Scientist: The target is a PTS system IIA component of the Glc family, from Bacillota: MFNLFKKKEVFTAPVAGTIIPLEEVKDPVFSQKMMGDGFAVVPSGQTVYAPMSGIISVCFPTHHAIGMKMDNGAEVLIHIGIDTVKLGGEGFKALVEQGQTIKQGDPLVHVDLNLLKTKGYDATVMVVFPNQDIKVEKITRTIKENESVGIKF

The starting design is a 66-residue minibinder: EEEEEEVTEEDIESYIEFLEIGLDYFEKQLESADEEQEKEIEEAIEWLRILERALRKALRRFRRQQ

Predicted starting complex, target first:
């Protein structure tokens, strides 16, 4: 089998906090995997980082969600918070733009967690793989950004 | 905690509305895009339409199982 990649990246956590199984998210569209399987992080960090190298496929105008196509062909949606589209972009600052090539560990979005908390929003970050079967380790623990997450593609 | 995790039609519909807001935004951006941006914006639109179709299929399936 020929491999076009120089080295194989492992998927990493995009934000510091507490990783939880996706099934525990209080949003049933995500927890029932209607947008794909994955994991979630209850965040303590305010910067969301690229979990693998790839391209920004979708930078939503409200910046609460980022769609990415990773170099390995996987498509990833990172959705920051529950119902946070209603903030209309308040509390989110994009650090990348549509179509940008990114490297693993590059900053993507800054999130004002204090603003979300003050306005009563759950800041849980969902990381899901639409239209792709993946194997994800279902764990609950403290995790730092850029730490390996057990994802098998 | 089965009652707290039940999906509703409104839950699914609100995510469809979210995707449609993104689609409208990118379709408007496409009107003024240069040649490089055009390809990237079209890929974004396609990505969003795939997700929207998946959610609409899930919604239809959900309604049938009620």
């Amino acid at each position: 089998m020929f491999n076009l990649f120089k080295k194989k990246e492992v998927f990493t956590a995009p934000v510091a906090g507490t990783i939880i199984p996706l099934e525990e998210v209080k949003d049933p569209v995500f927890s029932q995997k209607m947008m794909g399987d994955g994991f979630a992080v209850v965040p303590s960090g305010q910067t969301v980082y690229a979990p693998m190298s790839g391209i920004i496929s979708v930078c939503f105008p409200t910046h609460h969600a980022i769609g990415m196509k990773m170099d390995n062909g996987a498509e990833v949606l990172i959705h920051i918070g529950i119902d946070t589209v209603k903030l209309g972009g308040e509390g989110f600052k994009a650090l990348v733009e549509q179509g940008q090539t990114i490297k693993q560990g590059d900053p993507l979005v800054h999130v004002d967690l204090n603003l979300l908390k003050t306005k009563g929003y759950d800041a849980t970050v969902m990381v899901v793989f639409p239209n792709q079967d993946i194997k994800v380790e279902k764990i609950t623990r403290t995790i730092k950004e850029n730490e390996s997450v057990g994802i098998k593609f | 905690e089965e009652e707290e995790e039940e999906v509703t039609e409104e839950d699914i519909e609100s995510y469809i509305e979210f995707l449609e807001i993104g689609l409208d935004y990118f379709e408007k951006q496409l009107e003024s895009a240069d040649e490089e941006q055009e390809k990237e914006i079209e890929e974004a639109i396609e990505w969003l339409r795939i997700l929207e179709r998946a959610l609409r299929k899930a919604l239809r399936r959900f309604r049938r199982q009620q």

Where do they meet?

Colleague: The binder's opening loop and two helices cover a largely hydrophobic surface, running from the target's P28, V29, F30, M34 and M35 across to its F60, V58 and L77, with Q98 and G99 at one edge. Every structure and outcome here is computed, with no assay behind it. Each round is compared with the incumbent, the best design so far.

Scientist: What does E5D do to the strength of the complex?

Colleague: Nothing notable is predicted. The binder's loop residue E5 makes a backbone hydrogen bond to the target's Q32, whereas the shorter aspartate only grazes K26, P28 and Q32. Binder W47 also picks up target V76. The starting design remains the incumbent.

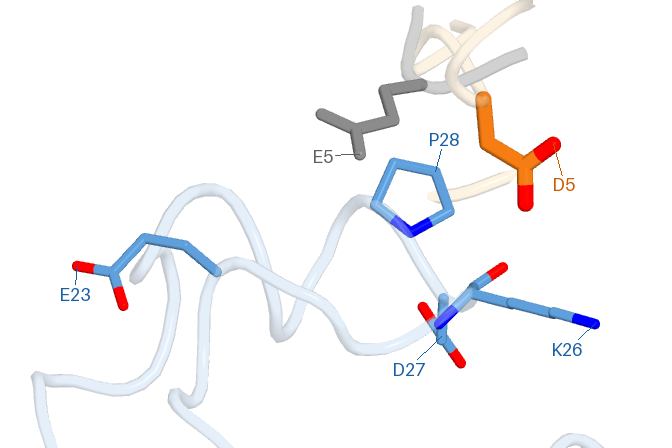
E5D near the target's K26, D27 and P28, with the old side chain gray, the new one orange and target residues blue. Each close-up shows one of several predicted models, with close polar atoms joined by dashes; the text goes by what most predictions agree on, which may be fewer bonds.

Scientist: How would you classify binding after Y25H?

Colleague: Unchanged, by prediction. Tyrosine and histidine both rest against the target's P61 from the first helix, so the smaller ring seems to do the same job. The edit is not kept.

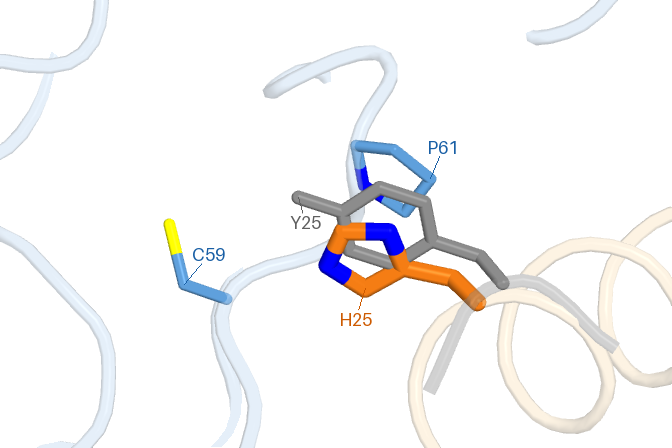
Y25H beside the target's C59 and P61.

Scientist: Describe the change in affinity from E6L+L51I.

Colleague: Predicted affinity holds steady. Loop position 6 only brushes the target's P28 and Q32 with either side chain. In the second helix, isoleucine preserves leucine's contact with target P130. Neither edit is carried forward.

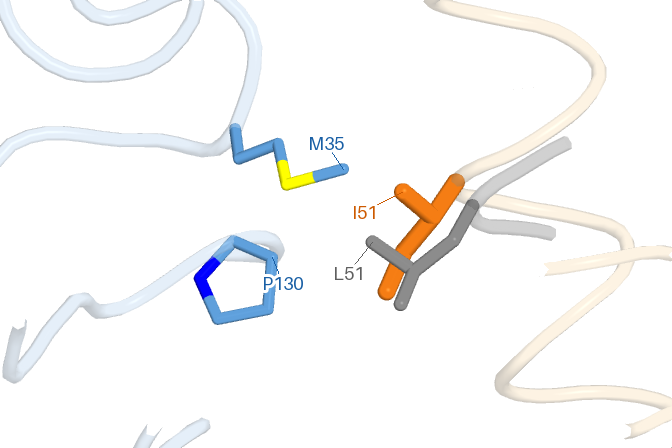
L51I with the target's M35 and P130.

Scientist: Is V7M deleterious to binding?

Colleague: No, it is predicted to be neutral. Methionine lies against the same target residues as valine, P28, Q32 and M34, while binder E5 loses its backbone hydrogen bond to Q32. The longer side chain finds no new partner, and valine stays.

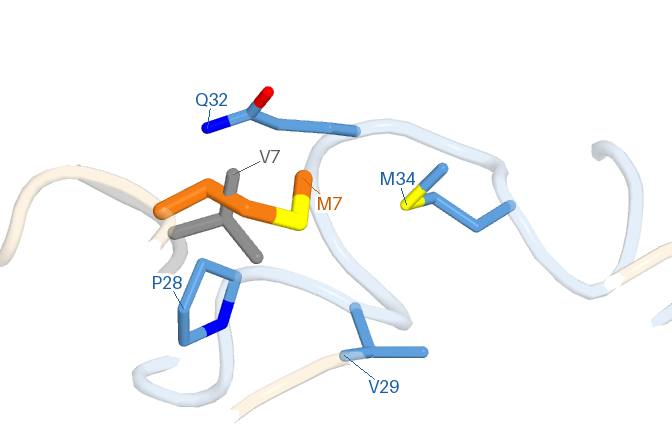
V7M among the target's P28, Q32 and M34.

Scientist: Summarise the consequence of Y15F.

Colleague: Unaltered binding is expected. In the first helix, Y15 hydrogen-bonds to the target's D27 and nestles against V29, F30 and H79. Phenylalanine loses D27, keeps the others and adds M35, while binder D11 gains target P28. The hydroxyl looks dispensable, but the incumbent stands.

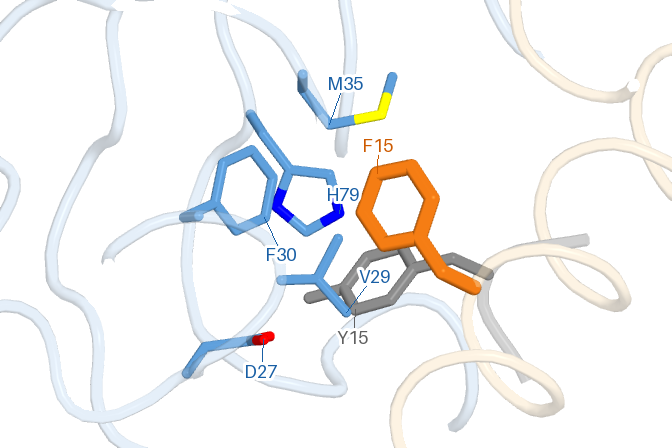
Y15F with the target's D27, V29, F30, M35 and H79.

Scientist: What does E6P do to the complex?

Colleague: Its predicted strength hardly moves. Glutamate skims the target's P28 and Q32, proline only P28, and binder E5's backbone bond to Q32 disappears. That bond has now gone repeatedly without a penalty, so it probably contributes little. The edit is dropped.

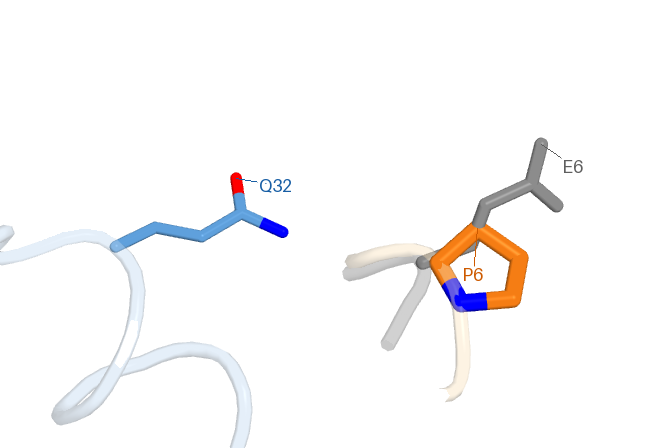
E6P near the target's Q32.

Scientist: Is binding increased, decreased or unchanged by A44R?

Colleague: Decreased, in the prediction. A44, in the second helix, lightly touches the target's S57, V58 and Q98. With arginine the binder cannot be placed reliably, so there are no new contacts to read. Perhaps the gap is too tight for a long side chain. Alanine stays.

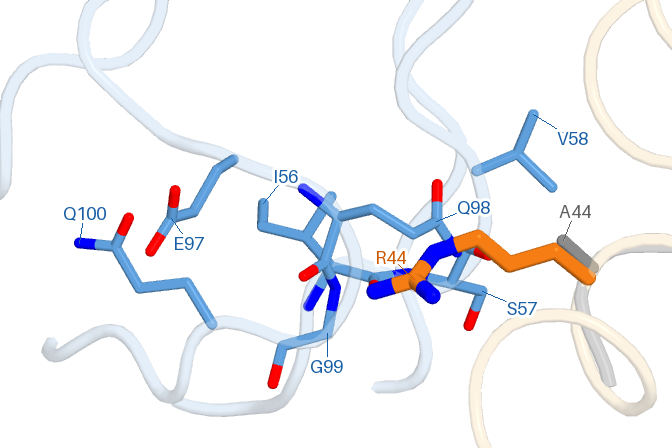
A44R laid onto the earlier design's pose, near the target's S57, V58 and Q98.

Scientist: How does affinity change with F18A?

Colleague: Predicted affinity rises. In the first helix, F18 contacts the target's F60, H64 and V85. Alanine retains only V85, while binder W47 gains target V76. Losing contacts does not explain a gain, though removing the ring may let the helices settle more comfortably. This becomes the incumbent.

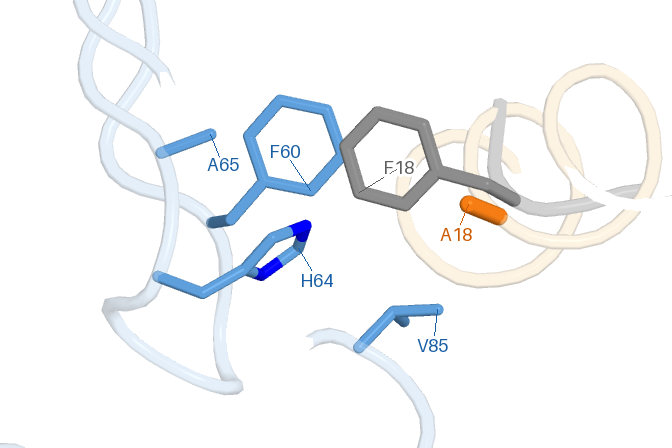
F18A with the target's F60, H64 and V85.

Scientist: Does A44E harm binding?

Colleague: Yes, it is predicted to be severely deleterious. Alanine's light contact with the target's S57, V58 and Q98 gives way to a complex with no dependable arrangement. Both charges have now fared badly here, which suggests trouble with size or with burying any charge. The edit is discarded.

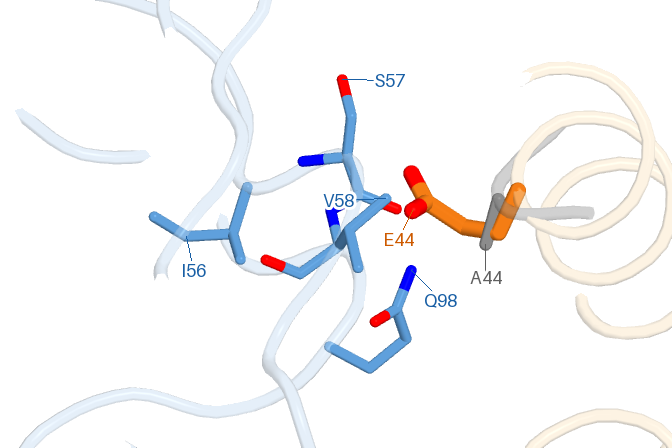
A44E laid onto the earlier design's pose, beside the target's S57, V58 and Q98.

Scientist: What is the consequence of W47Y?

Colleague: Reduced binding is predicted. From the second helix, W47 spreads over the target's S57, V58, G67, E75, V76, L77 and P130. Tyrosine hydrogen-bonds to the V76 backbone but loses L77 and P130. A hydroxyl pays to shed its water, and the new bond may not cover that cost and the lost packing. Tryptophan stays.

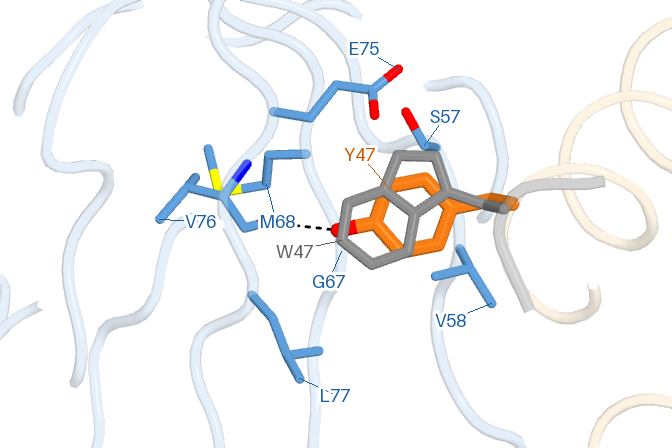
W47Y against the target's V58, G67, E75, V76 and L77.

Scientist: What does E40S do to the strength of the complex?

Colleague: It is predicted to strengthen it. E40, in the second helix, merely leans on the target's G99. Serine hydrogen-bonds to both Q98 and the G99 backbone, although binder A58 loses target M34. A short polar side chain seems well matched to this edge. E40S joins F18A in the incumbent.

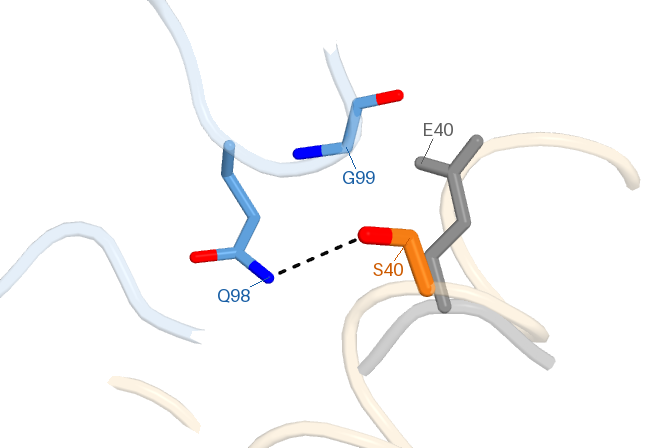
E40S with the target's Q98 and G99.

Scientist: Classify the effect of Y15R+L48E.

Colleague: Predicted binding is greatly decreased. Binder Y15 bonds to the target's D27 and covers V29, F30 and M35, while L48, in the second helix, covers V58 and F60. The variant has no trustworthy bound structure. Putting charges against hydrophobic patches is a plausible cause, but the blame cannot be divided between the edits. Both are dropped.

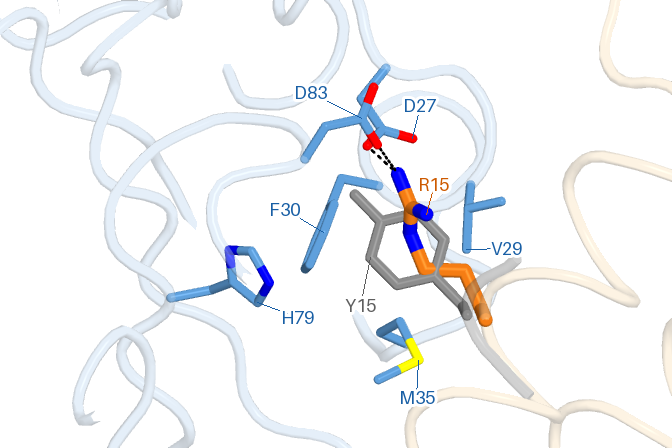
Y15R near the target's D27, V29, F30 and M35.

Scientist: Describe what happens to affinity with I12W.

Colleague: Predicted affinity falls sharply. Both residues touch the target's M34 from the first helix. Binder A58 regains M34, but binder V7 loses target Q32 and binder W47 loses target V76. The bulky ring may shift the binder, though these modest changes hardly explain so large a drop. Isoleucine stays.

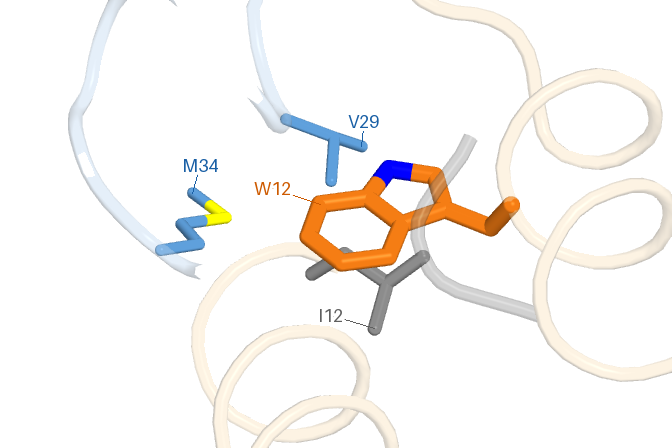
I12W beside the target's V29 and M34.

Scientist: Is A44M deleterious?

Colleague: Yes, strongly so in the prediction. Where alanine sits just against the target's S57, V58 and Q98, methionine leaves the binder's placement uncertain. It is uncharged, so size now looks the likelier problem. The incumbent stands.

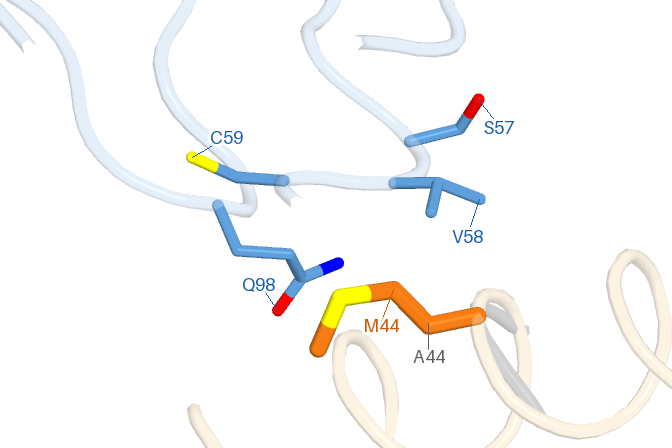
A44M with the target's S57, V58 and Q98.

Scientist: Sum up the effect of I50G.

Colleague: Enhanced binding is predicted. I50, in the second helix, only grazes the target's N131, and glycine makes no consistent target contact. The contacts do not account for the gain, and glycine usually destabilises a helix, so I would not generalise from it. I50G enters the incumbent.

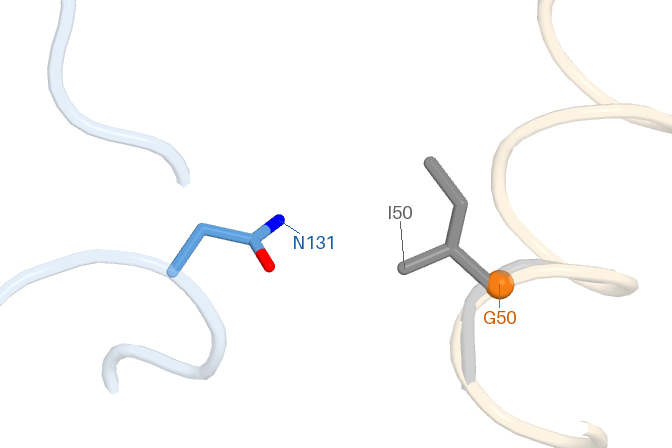
I50G near the target's N131.

Scientist: What does Y15L do to the complex?

Colleague: It weakens it, by prediction. Leucine keeps the target's V29, F30 and M35 but loses D27 and its hydrogen bond. Binder D11 gains target P28, and binder L51 gains target M35. Since phenylalanine lost that bond harmlessly in an earlier design, the missing aromatic ring is the likelier cause. Tyrosine stays.

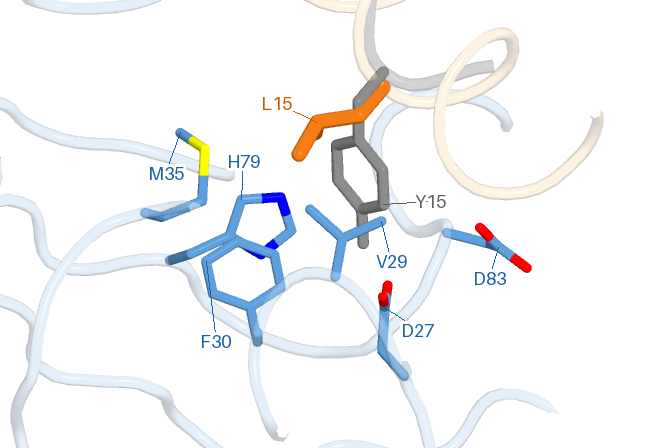
Y15L with the target's D27, V29, F30 and M35.

Scientist: How would you classify binding after A44I?

Colleague: Greatly decreased, as modelled. Isoleucine presses on the target's V58, which alanine only brushes, and binder Y15 gains target H79. However, binder S40 loses its hydrogen bond to target Q98, and binder W47 loses target G67. The extra bulk may prop the helix away from the surface, consistent with the other replacements here. Alanine stays.

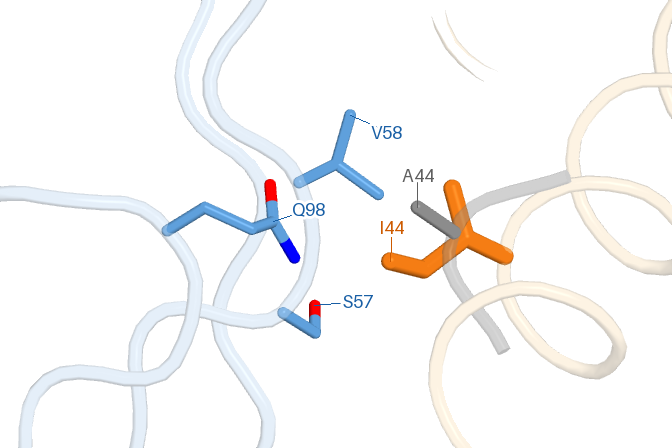
A44I against the target's S57, V58 and Q98.

Scientist: Describe the change in affinity from E5I+W47F.

Colleague: Predicted affinity rises. E5 only skims the target around K26 and P28, whereas isoleucine settles against both. Phenylalanine gives up tryptophan's hydrogen bond to target E75 and its P130 contact, but covers S57, V58, G67, E75 and L77. Binder A44 gains target V58, and binder L51 gains target M35. Unlike tyrosine, this ring has no hydroxyl to bury, which may help, but neither edit is tested alone. Both are kept.

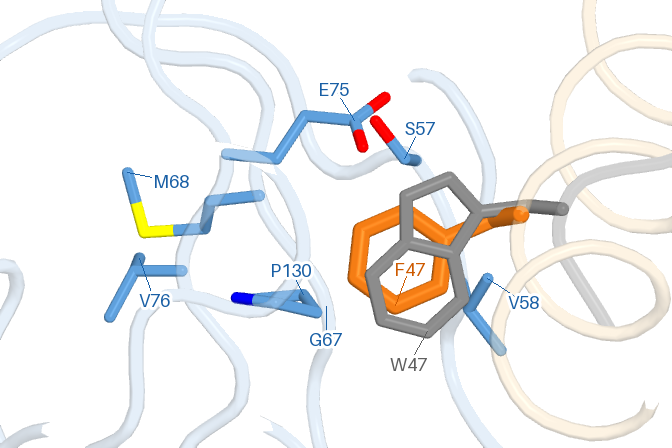
W47F with the target's S57, V58, G67, E75 and P130.

Scientist: Which design comes out best overall?

Colleague: The one carrying E5I+F18A+E40S+W47F+I50G. Its interface is modelled with confidence, and its predicted binding is far better than the start's.

Its sequence is: EEEEIEVTEEDIESYIEALEIGLDYFEKQLESADEEQEKSIEEAIEFLRGLERALRKALRRFRRQQ

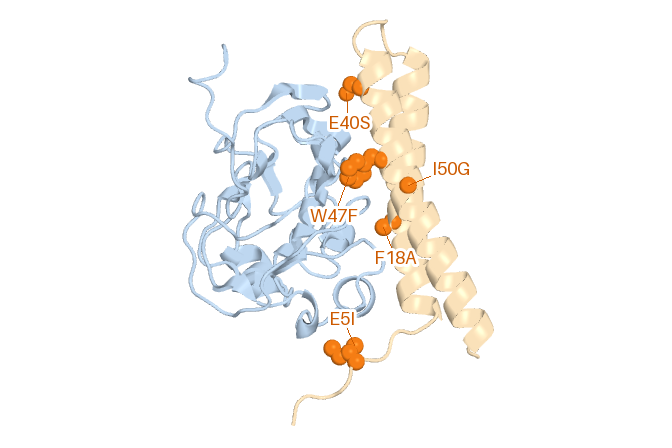
The whole final complex, with the target pale blue, the binder pale orange and side chains that differ from the start as orange spheres.

Scientist: So what does this target want from a binder?

Colleague: The predictions favor hydrophobic cover for two patches. Around the target's P28, V29, F30, M34 and M35, the binder supplies I5, V7, I12, L51, L55 and an aromatic ring at 15, where phenylalanine does about as well as tyrosine. Around the target's V58, F60 and L77, it supplies F26, L48 and a ring at 47. Tryptophan is preferred to tyrosine there, and phenylalanine does well in combination with I5.

They also favor small binder residues at several positions: alanine at 18 and 44, serine at 40 to hydrogen-bond with the target's Q98 and G99, and, for unclear reasons, glycine at 50. The things to avoid are larger side chains at 44, tryptophan at 12, leucine at 15, and charges introduced together at 15 and 48.